Biochemist: The target is a YkgJ family cysteine cluster protein from a Hadesarchaea archaeon.

Target sequence: MGGGMGLEEIWAKIPSMECEEGCTECCFWPSRTPLEEERVRRWLKERGREERVGKVGERCPYAEGGRCSIWPVRFLPCRLFGVVETVKCPKGRGPSKFLTEEEALALILELDEENRSFLGQKV

Starting binder: DRLKKLKKYWKIAQELAEEFKKTGKKLNRNEFIKKFLEKVTDDDDDDLFIAYIMLDLLLRQKL

A model of the two together, with the target as the first chain:
């Protein structure tokens, strides 16, 4: 059962934060890897929920009822926003310790590497 | 190397985002990406996808 463990390792390096109750102001459909899409699809299927389709740069279809309805498996841009020292939440929410820009970029590179491995292609 | 390249892209994107912020104009994703690509002269298709993830992270700041 080794599939998907790379995402959890990446996510574990990202500080936790909580959005203000009812806030989905930054929830726009981001660019996503197939690896992340597969993880969301599997998570939804396990819960009997339908996958939704969005348009990049527009309102995220999972921004439901004032919250992210796929919070545990949300995409990397959604996890990094508000926790990077130069990409802070305008509502002032954030972790006690922020990631540096370099740390955030390294995580994006790690995601790319895991996604390429998922697709069976290597750079 | 890839990280150094992404650091450069990040700096270019942040400077561009600050320019848009100063205008007070609502940020258009397509326009932002177009202007970003104009400043990046040494494209590697393998790195463009990562750049888009990075850009979408930054674009959330400007909404």
């Amino acid at each position: 059962m080794g599939g998907g463990m790379g995402l959890e390792e990446i996510w574990a390096k990202i500080p936790s934060m909580e959005c203000e109750e009812g806030c989905t102001e930054c929830c726009f459909w981001p660019s996503r890897t197939p690896l992340e899409e597969e993880r969301v699809r599997r998570w939804l299927k396990e819960r009997g929920r339908e996958e939704r389709v969005g348009k990049v740069g527009e309102r995220c279809p999972y921004a439901e009822g004032g919250r992210c309805s796929i919070w545990p498996v949300r995409f990397l841009p959604c996890r990094l926003f508000g926790v990077v020292e130069t990409v802070k939440c305008p509502k002032g929410r954030g972790p006690s310790k922020f990631l540096t820009e370099e740390e955030a970029l390294a995580l994006i590179l790690e995601l790319d590497e895991e996604n390429r491995s998922f697709l069976g292609q290597k750079v | 190397d890839r990280l150094k390249k992404l650091k450069k892209y990040w700096k270019i994107a942040q400077e561009l985002a600050e320019e848009f912020k100063k205008t007070g104009k609502k940020l258009n994703r397509n326009e932002f990406i177009k202007k970003f690509l104009e400043k990046v002269t040494d494209d590697d298709d393998d790195d463009l996808f990562i750049a888009y993830i990075m850009l979408d992270l930054l674009l959330r700041q400007k909404l």

Structural biologist: All the structures and binding outcomes here are computer predictions, not measurements.

Biochemist: What does L63→M do?

Structural biologist: Predicted binding is essentially unchanged. L63, at the binder's tail, has no steady contact with the target. Methionine reaches the target's F28, but this peripheral touch seems to add little, so the starting design remains the running best.

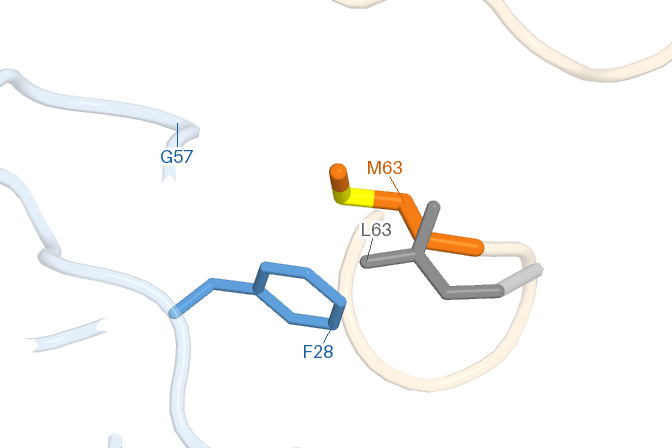
L63→M near the target's F28 and G57, with the old side chain gray, the new one orange and target residues blue. In every panel, a dashed line is a polar contact in that particular model; the description keeps to bonds found in a majority of the models.

Biochemist: And Q14→N, in the binder's first helix?

Structural biologist: The modelled interaction stays about as strong. Q14 hydrogen-bonds to the target's E101, while the shorter asparagine finds no lasting partner. That bond appears dispensable, but with nothing gained, Q14 stays.

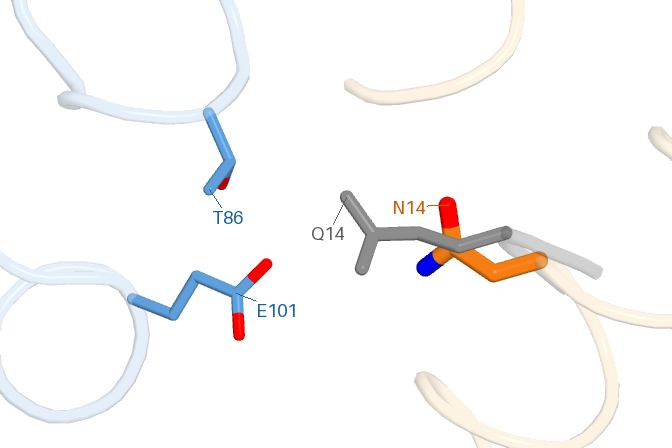
Q14→N beside the target's T86 and E101.

Biochemist: What about I50→R, in the third helix?

Structural biologist: It is predicted to bind much worse. I50 rests against the target's I108 and D112. Arginine touches L109 and forms a salt bridge with D112, but leaves I108 and approaches the like-charged R116. The binder's D46 also loses its backbone hydrogen bond with R116. A salt bridge probably cannot repay putting a charge where a nonpolar side chain fits.

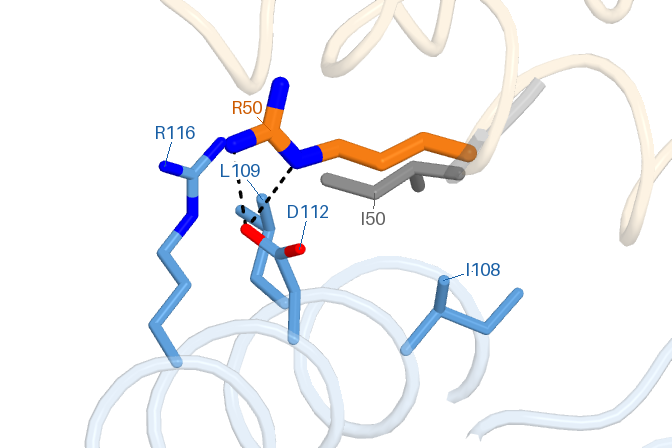
I50→R among the target's I108, L109, D112 and R116.

Biochemist: How does L57→E fare?

Structural biologist: Predicted binding is sharply reduced. L57, also in the third helix, nestles against the target's L80, F81 and V87. With glutamate, the binder has no reliable placement, so I can't describe new contacts. The likely problem is stripping water from a carboxylate to bury it in a greasy patch.

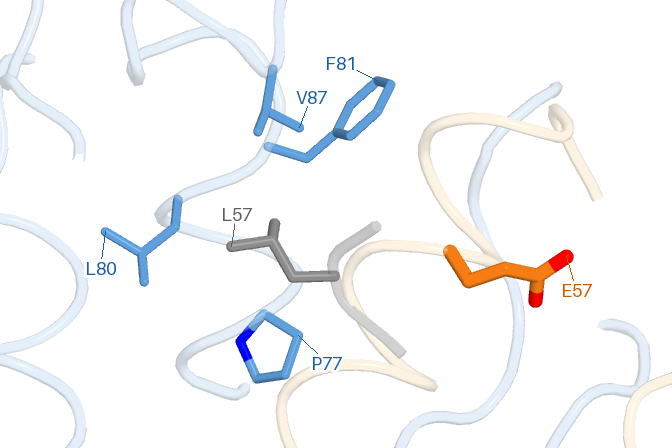
L57→E, overlaid on the earlier design's pose, with the target's P77, L80, F81 and V87.

Biochemist: What happens with R60→L?

Structural biologist: The modelled interaction gets weaker. From the third helix, R60 hydrogen-bonds to the backbone of the target's C26 and F28 and lies against C78 and F81. Leucine touches F28 and F81 but gives up the hydrogen bonds and C78. It may be too short to fill this site.

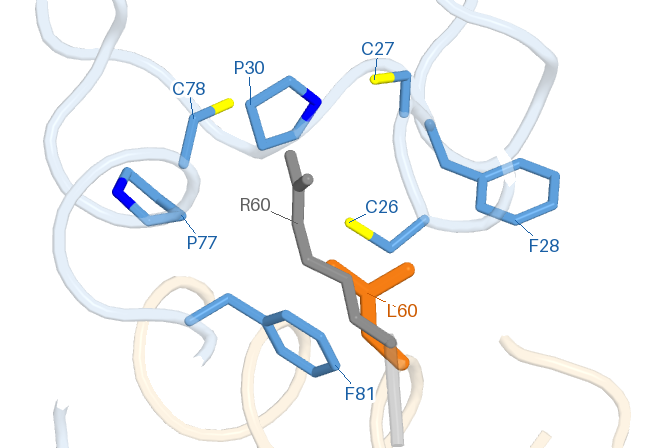
R60→L with the target's C26, F28, C78 and F81.

Biochemist: And R60→M at the same spot?

Structural biologist: Predicted binding holds about level. Methionine also forfeits the hydrogen bonds, but it keeps the target's C78 and F81 and spreads over F28, P30 and P77. Its longer, flexible chain seems to make up for them through packing, as leucine does not. The running best keeps R60.

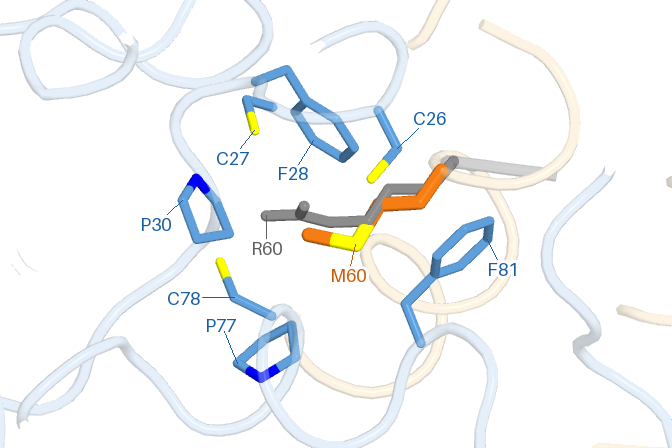
R60→M with the target's F28, P30, P77, C78 and F81.

Biochemist: What does R2→W do, at the start of the first helix?

Structural biologist: This variant is predicted to bind far worse. R2 leans on the target's L109 and forms a salt bridge with D112, despite R116 nearby. With tryptophan, no dependable binding arrangement emerges. Losing the charge pair, adding a bulky ring, or both could be responsible.

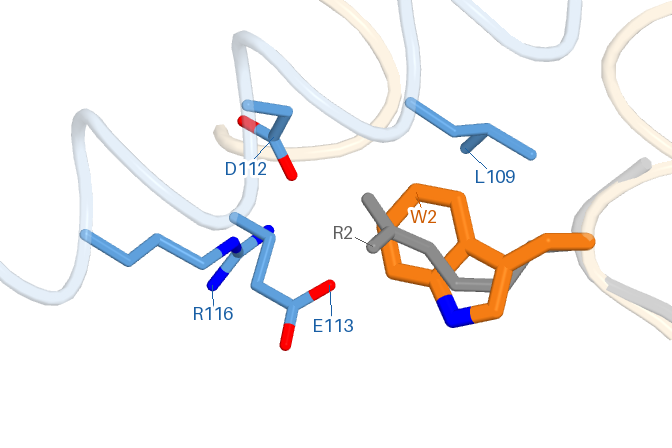
R2→W near the target's L109, D112, E113 and R116.

Biochemist: How about R29→Y, in the second helix?

Structural biologist: Predicted binding is reduced. R29 hydrogen-bonds to the target's S31 and lies along V56. Tyrosine contacts V56 and G57 without that bond, and the binder's D56 loses a hydrogen bond to S31 too. The rigid ring may disturb the polar arrangement around that serine.

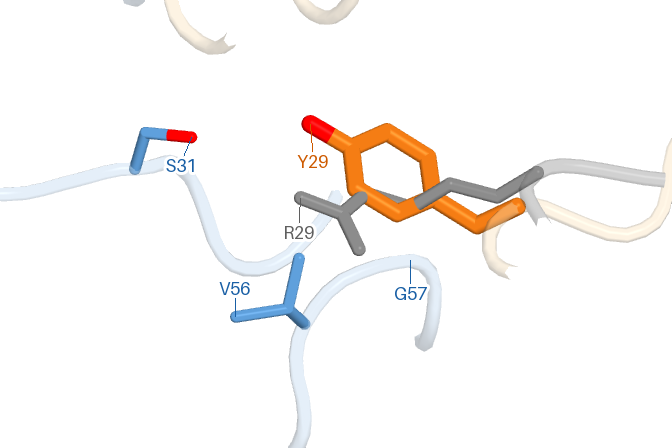
R29→Y beside the target's S31, V56 and G57.

Biochemist: What comes of D56→F, in the third helix?

Structural biologist: The modelled interaction weakens. The binder's D56 sits against the target's P30 and hydrogen-bonds to both the backbone and side chain of S31. Phenylalanine covers the target's W29, P30, V56 and G57 but cannot make those bonds, and the binder's L3 slips off E102 and L105. Extra nonpolar contact seems a poor substitute for aspartate's polar fit.

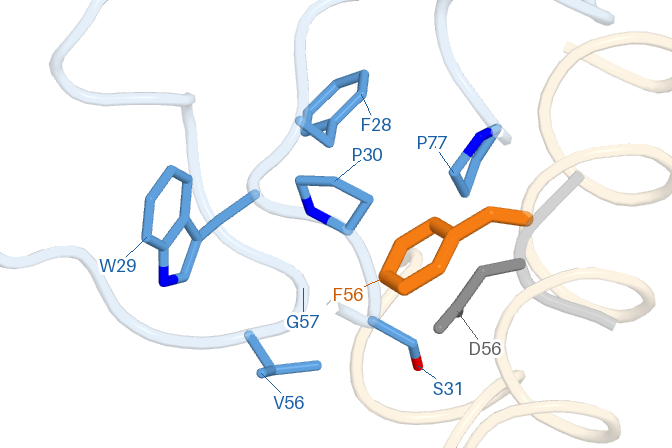
D56→F among the target's W29, P30, S31, V56 and G57.

Biochemist: And L6→F, in the first helix?

Structural biologist: There is little change in predicted binding. L6 touches the target's L105 and L109, whereas phenylalanine touches only L109. The position seems to tolerate a larger hydrophobic residue without profiting from it, so L6 stays.

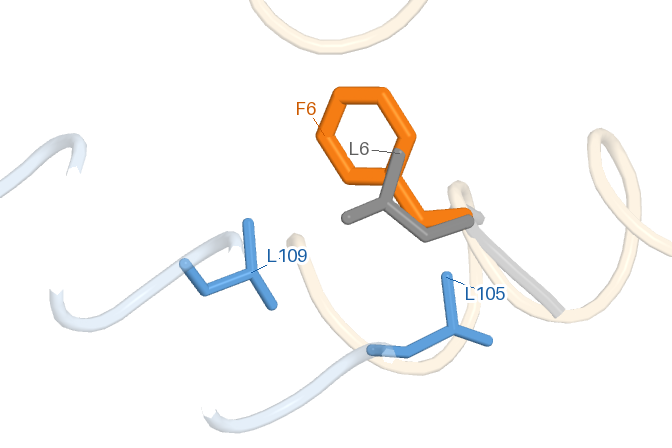
L6→F against the target's L105 and L109.

Biochemist: What does R29→L give?

Structural biologist: It is predicted to bind worse. Leucine preserves the contact with the target's V56 but cannot hydrogen-bond to S31, and the binder's R60 loses touch with C78. As with tyrosine, covering V56 appears insufficient to replace arginine's long chain and charged tip.

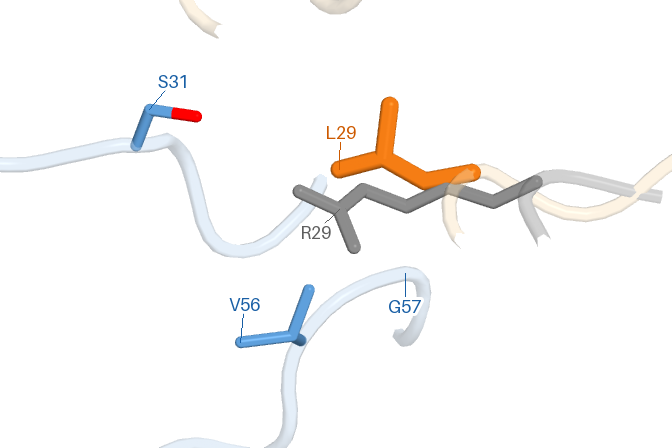
R29→L near the target's S31, V56 and G57.

Biochemist: What about D56→Q?

Structural biologist: Predicted binding drops. Glutamine retains the hydrogen bonds to the target's S31 but leaves P30, and farther away the binder's W10 loses V87 and D46 loses R116. So hydrogen bonding alone isn't enough: aspartate's short reach or negative charge probably matters too.

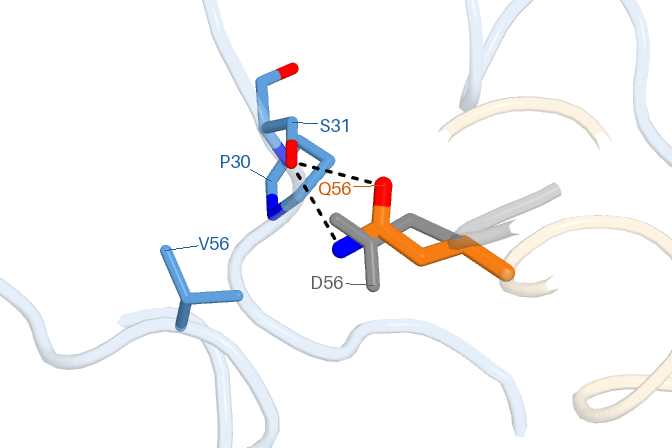
D56→Q beside the target's P30, S31 and V56.

Biochemist: And D56→K?

Structural biologist: The modelled interaction gets much weaker. Where aspartate engages the target's P30 and S31, lysine leaves the binder without a trustworthy position. It is longer, reverses the charge and cannot accept hydrogen bonds. All the substitutions here fit a preference for a short, acidic side chain.

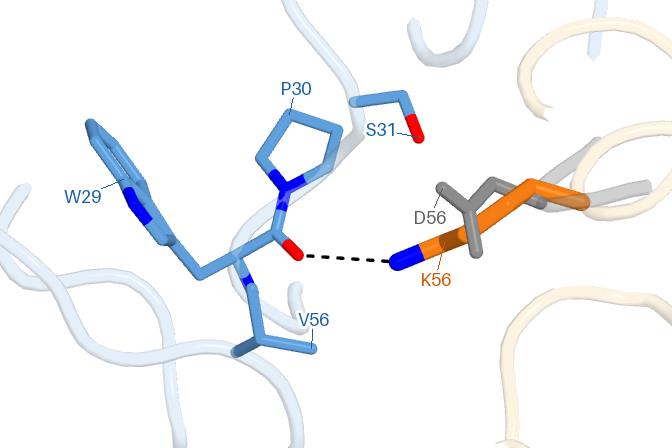
D56→K with the target's W29, P30, S31 and V56.

Biochemist: How does I50→K turn out?

Structural biologist: Predicted binding falls steeply. Lysine gives up isoleucine's contacts with the target's I108 and D112 and forms no steady replacement. The binder's I53 loses P77 and D46 loses R116, though R2 gains a salt bridge with E113. Together with the arginine result, this suggests position 50 suits a compact hydrophobic residue despite the acid next door.

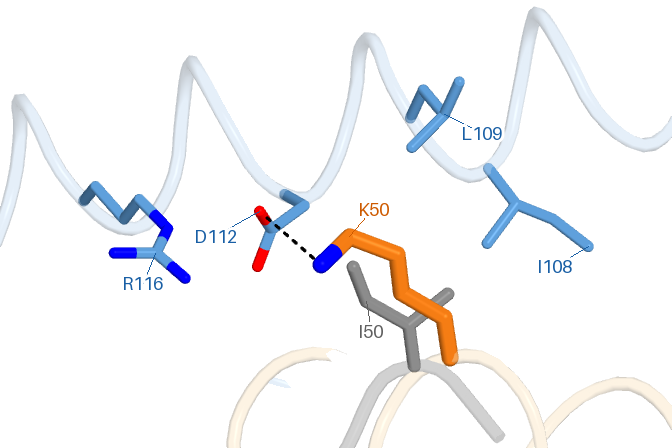
I50→K among the target's I108, L109, D112 and R116.

Biochemist: What happens with D46→R, early in the third helix?

Structural biologist: Predicted binding is improved, and this variant becomes the running best. D46 has just a backbone hydrogen bond with the target's R116. Arginine forms salt bridges with D112 and E113 and lies against D112 and R116. Putting a positive charge in place of a negative one beside those acids probably outweighs repulsion from R116. Unlike at position 50, it displaces no hydrophobic side chain.

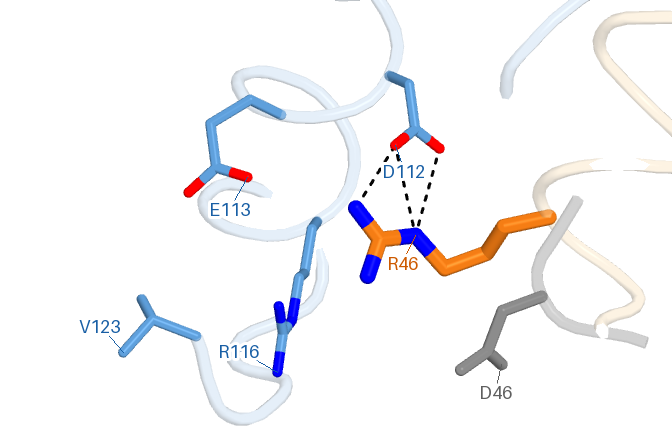
D46→R with the target's D112, E113 and R116.

Biochemist: With R46 in place, what does R29→Y do?

Structural biologist: It is predicted to bind far worse than the running best. Here R29 hydrogen-bonds to the target's S31 and touches V56 and G57. Tyrosine keeps the S31 bond this time, along with V56, but loses G57. The binder's D56 again loses a hydrogen bond to S31, and R60 loses C78. Arginine may help seat its neighbours, though the contacts don't fully explain so large a drop. R29 stays.

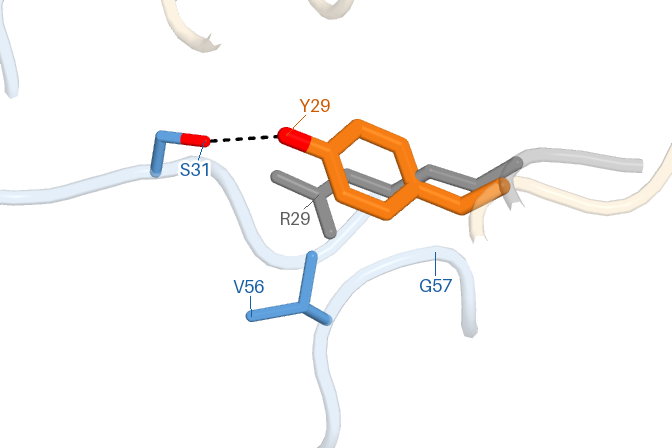
R29→Y in the R46 design, beside the target's S31, V56 and G57.

Biochemist: And R60→M with R46 in place?

Structural biologist: The modelled interaction gets stronger, making this the running best. Methionine gives up arginine's hydrogen bonds to the target's C26 and F28 backbone, keeps its packing against C26, C78 and F81, and adds F28 and P77. The binder's K62 now hydrogen-bonds to the backbone of E25, and R2 gains a salt bridge with E113. Better nonpolar filling and these extra contacts may both contribute. The same mutation is neutral in the starting design, so its value seems to depend on the rest of the binder.

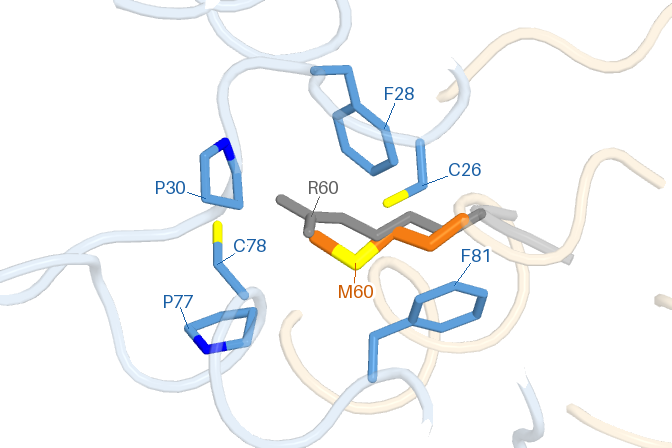
R60→M in the R46 design, among the target's C26, F28, P77, C78 and F81.

Biochemist: Which design is best overall?

Structural biologist: The one carrying D46→R + R60→M. It is predicted to bind far better than the start, with a confidently modelled interface.

Final binder: DRLKKLKKYWKIAQELAEEFKKTGKKLNRNEFIKKFLEKVTDDDDRDLFIAYIMLDLLLMQKL

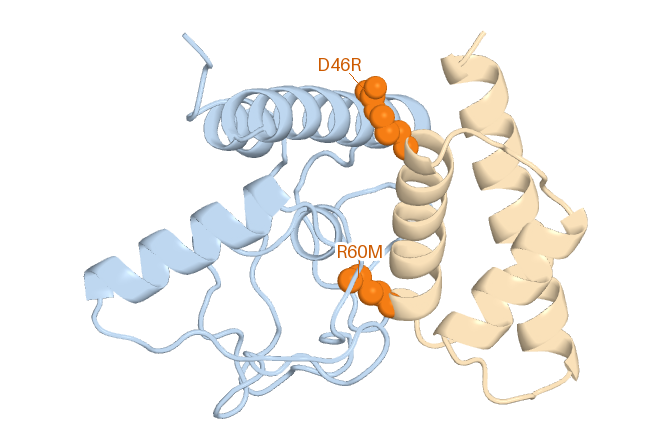
The final complex, with the target pale blue, the binder pale orange and the changed side chains as orange spheres.

Biochemist: So what does this target want from a binder?

Structural biologist: The predictions favor a nonpolar centre with well-placed charges around it. The binder's third helix supplies much of that centre: I50 against the target's I108, L57 against L80 and F81, and a long, flexible M60 against F28, P77, C78 and F81. The binder's L3, W10, F49 and I53 also pack against the target, though no variant tests them.

At one edge, arginines at binder positions 2 and 46 pair with the target's D112 and E113. At the other, the target's S31 is best served by the binder's short, acidic D56 together with R29. Binder positions 6, 14 and 63 tolerate the conservative mutations tried.

The predictions argue against a positive charge at binder position 50, a negative one at 57, tryptophan at 2, leucine at 60, and trading away R29 or D56 for more hydrophobic contact. A new salt bridge looks most useful where it costs no existing packing.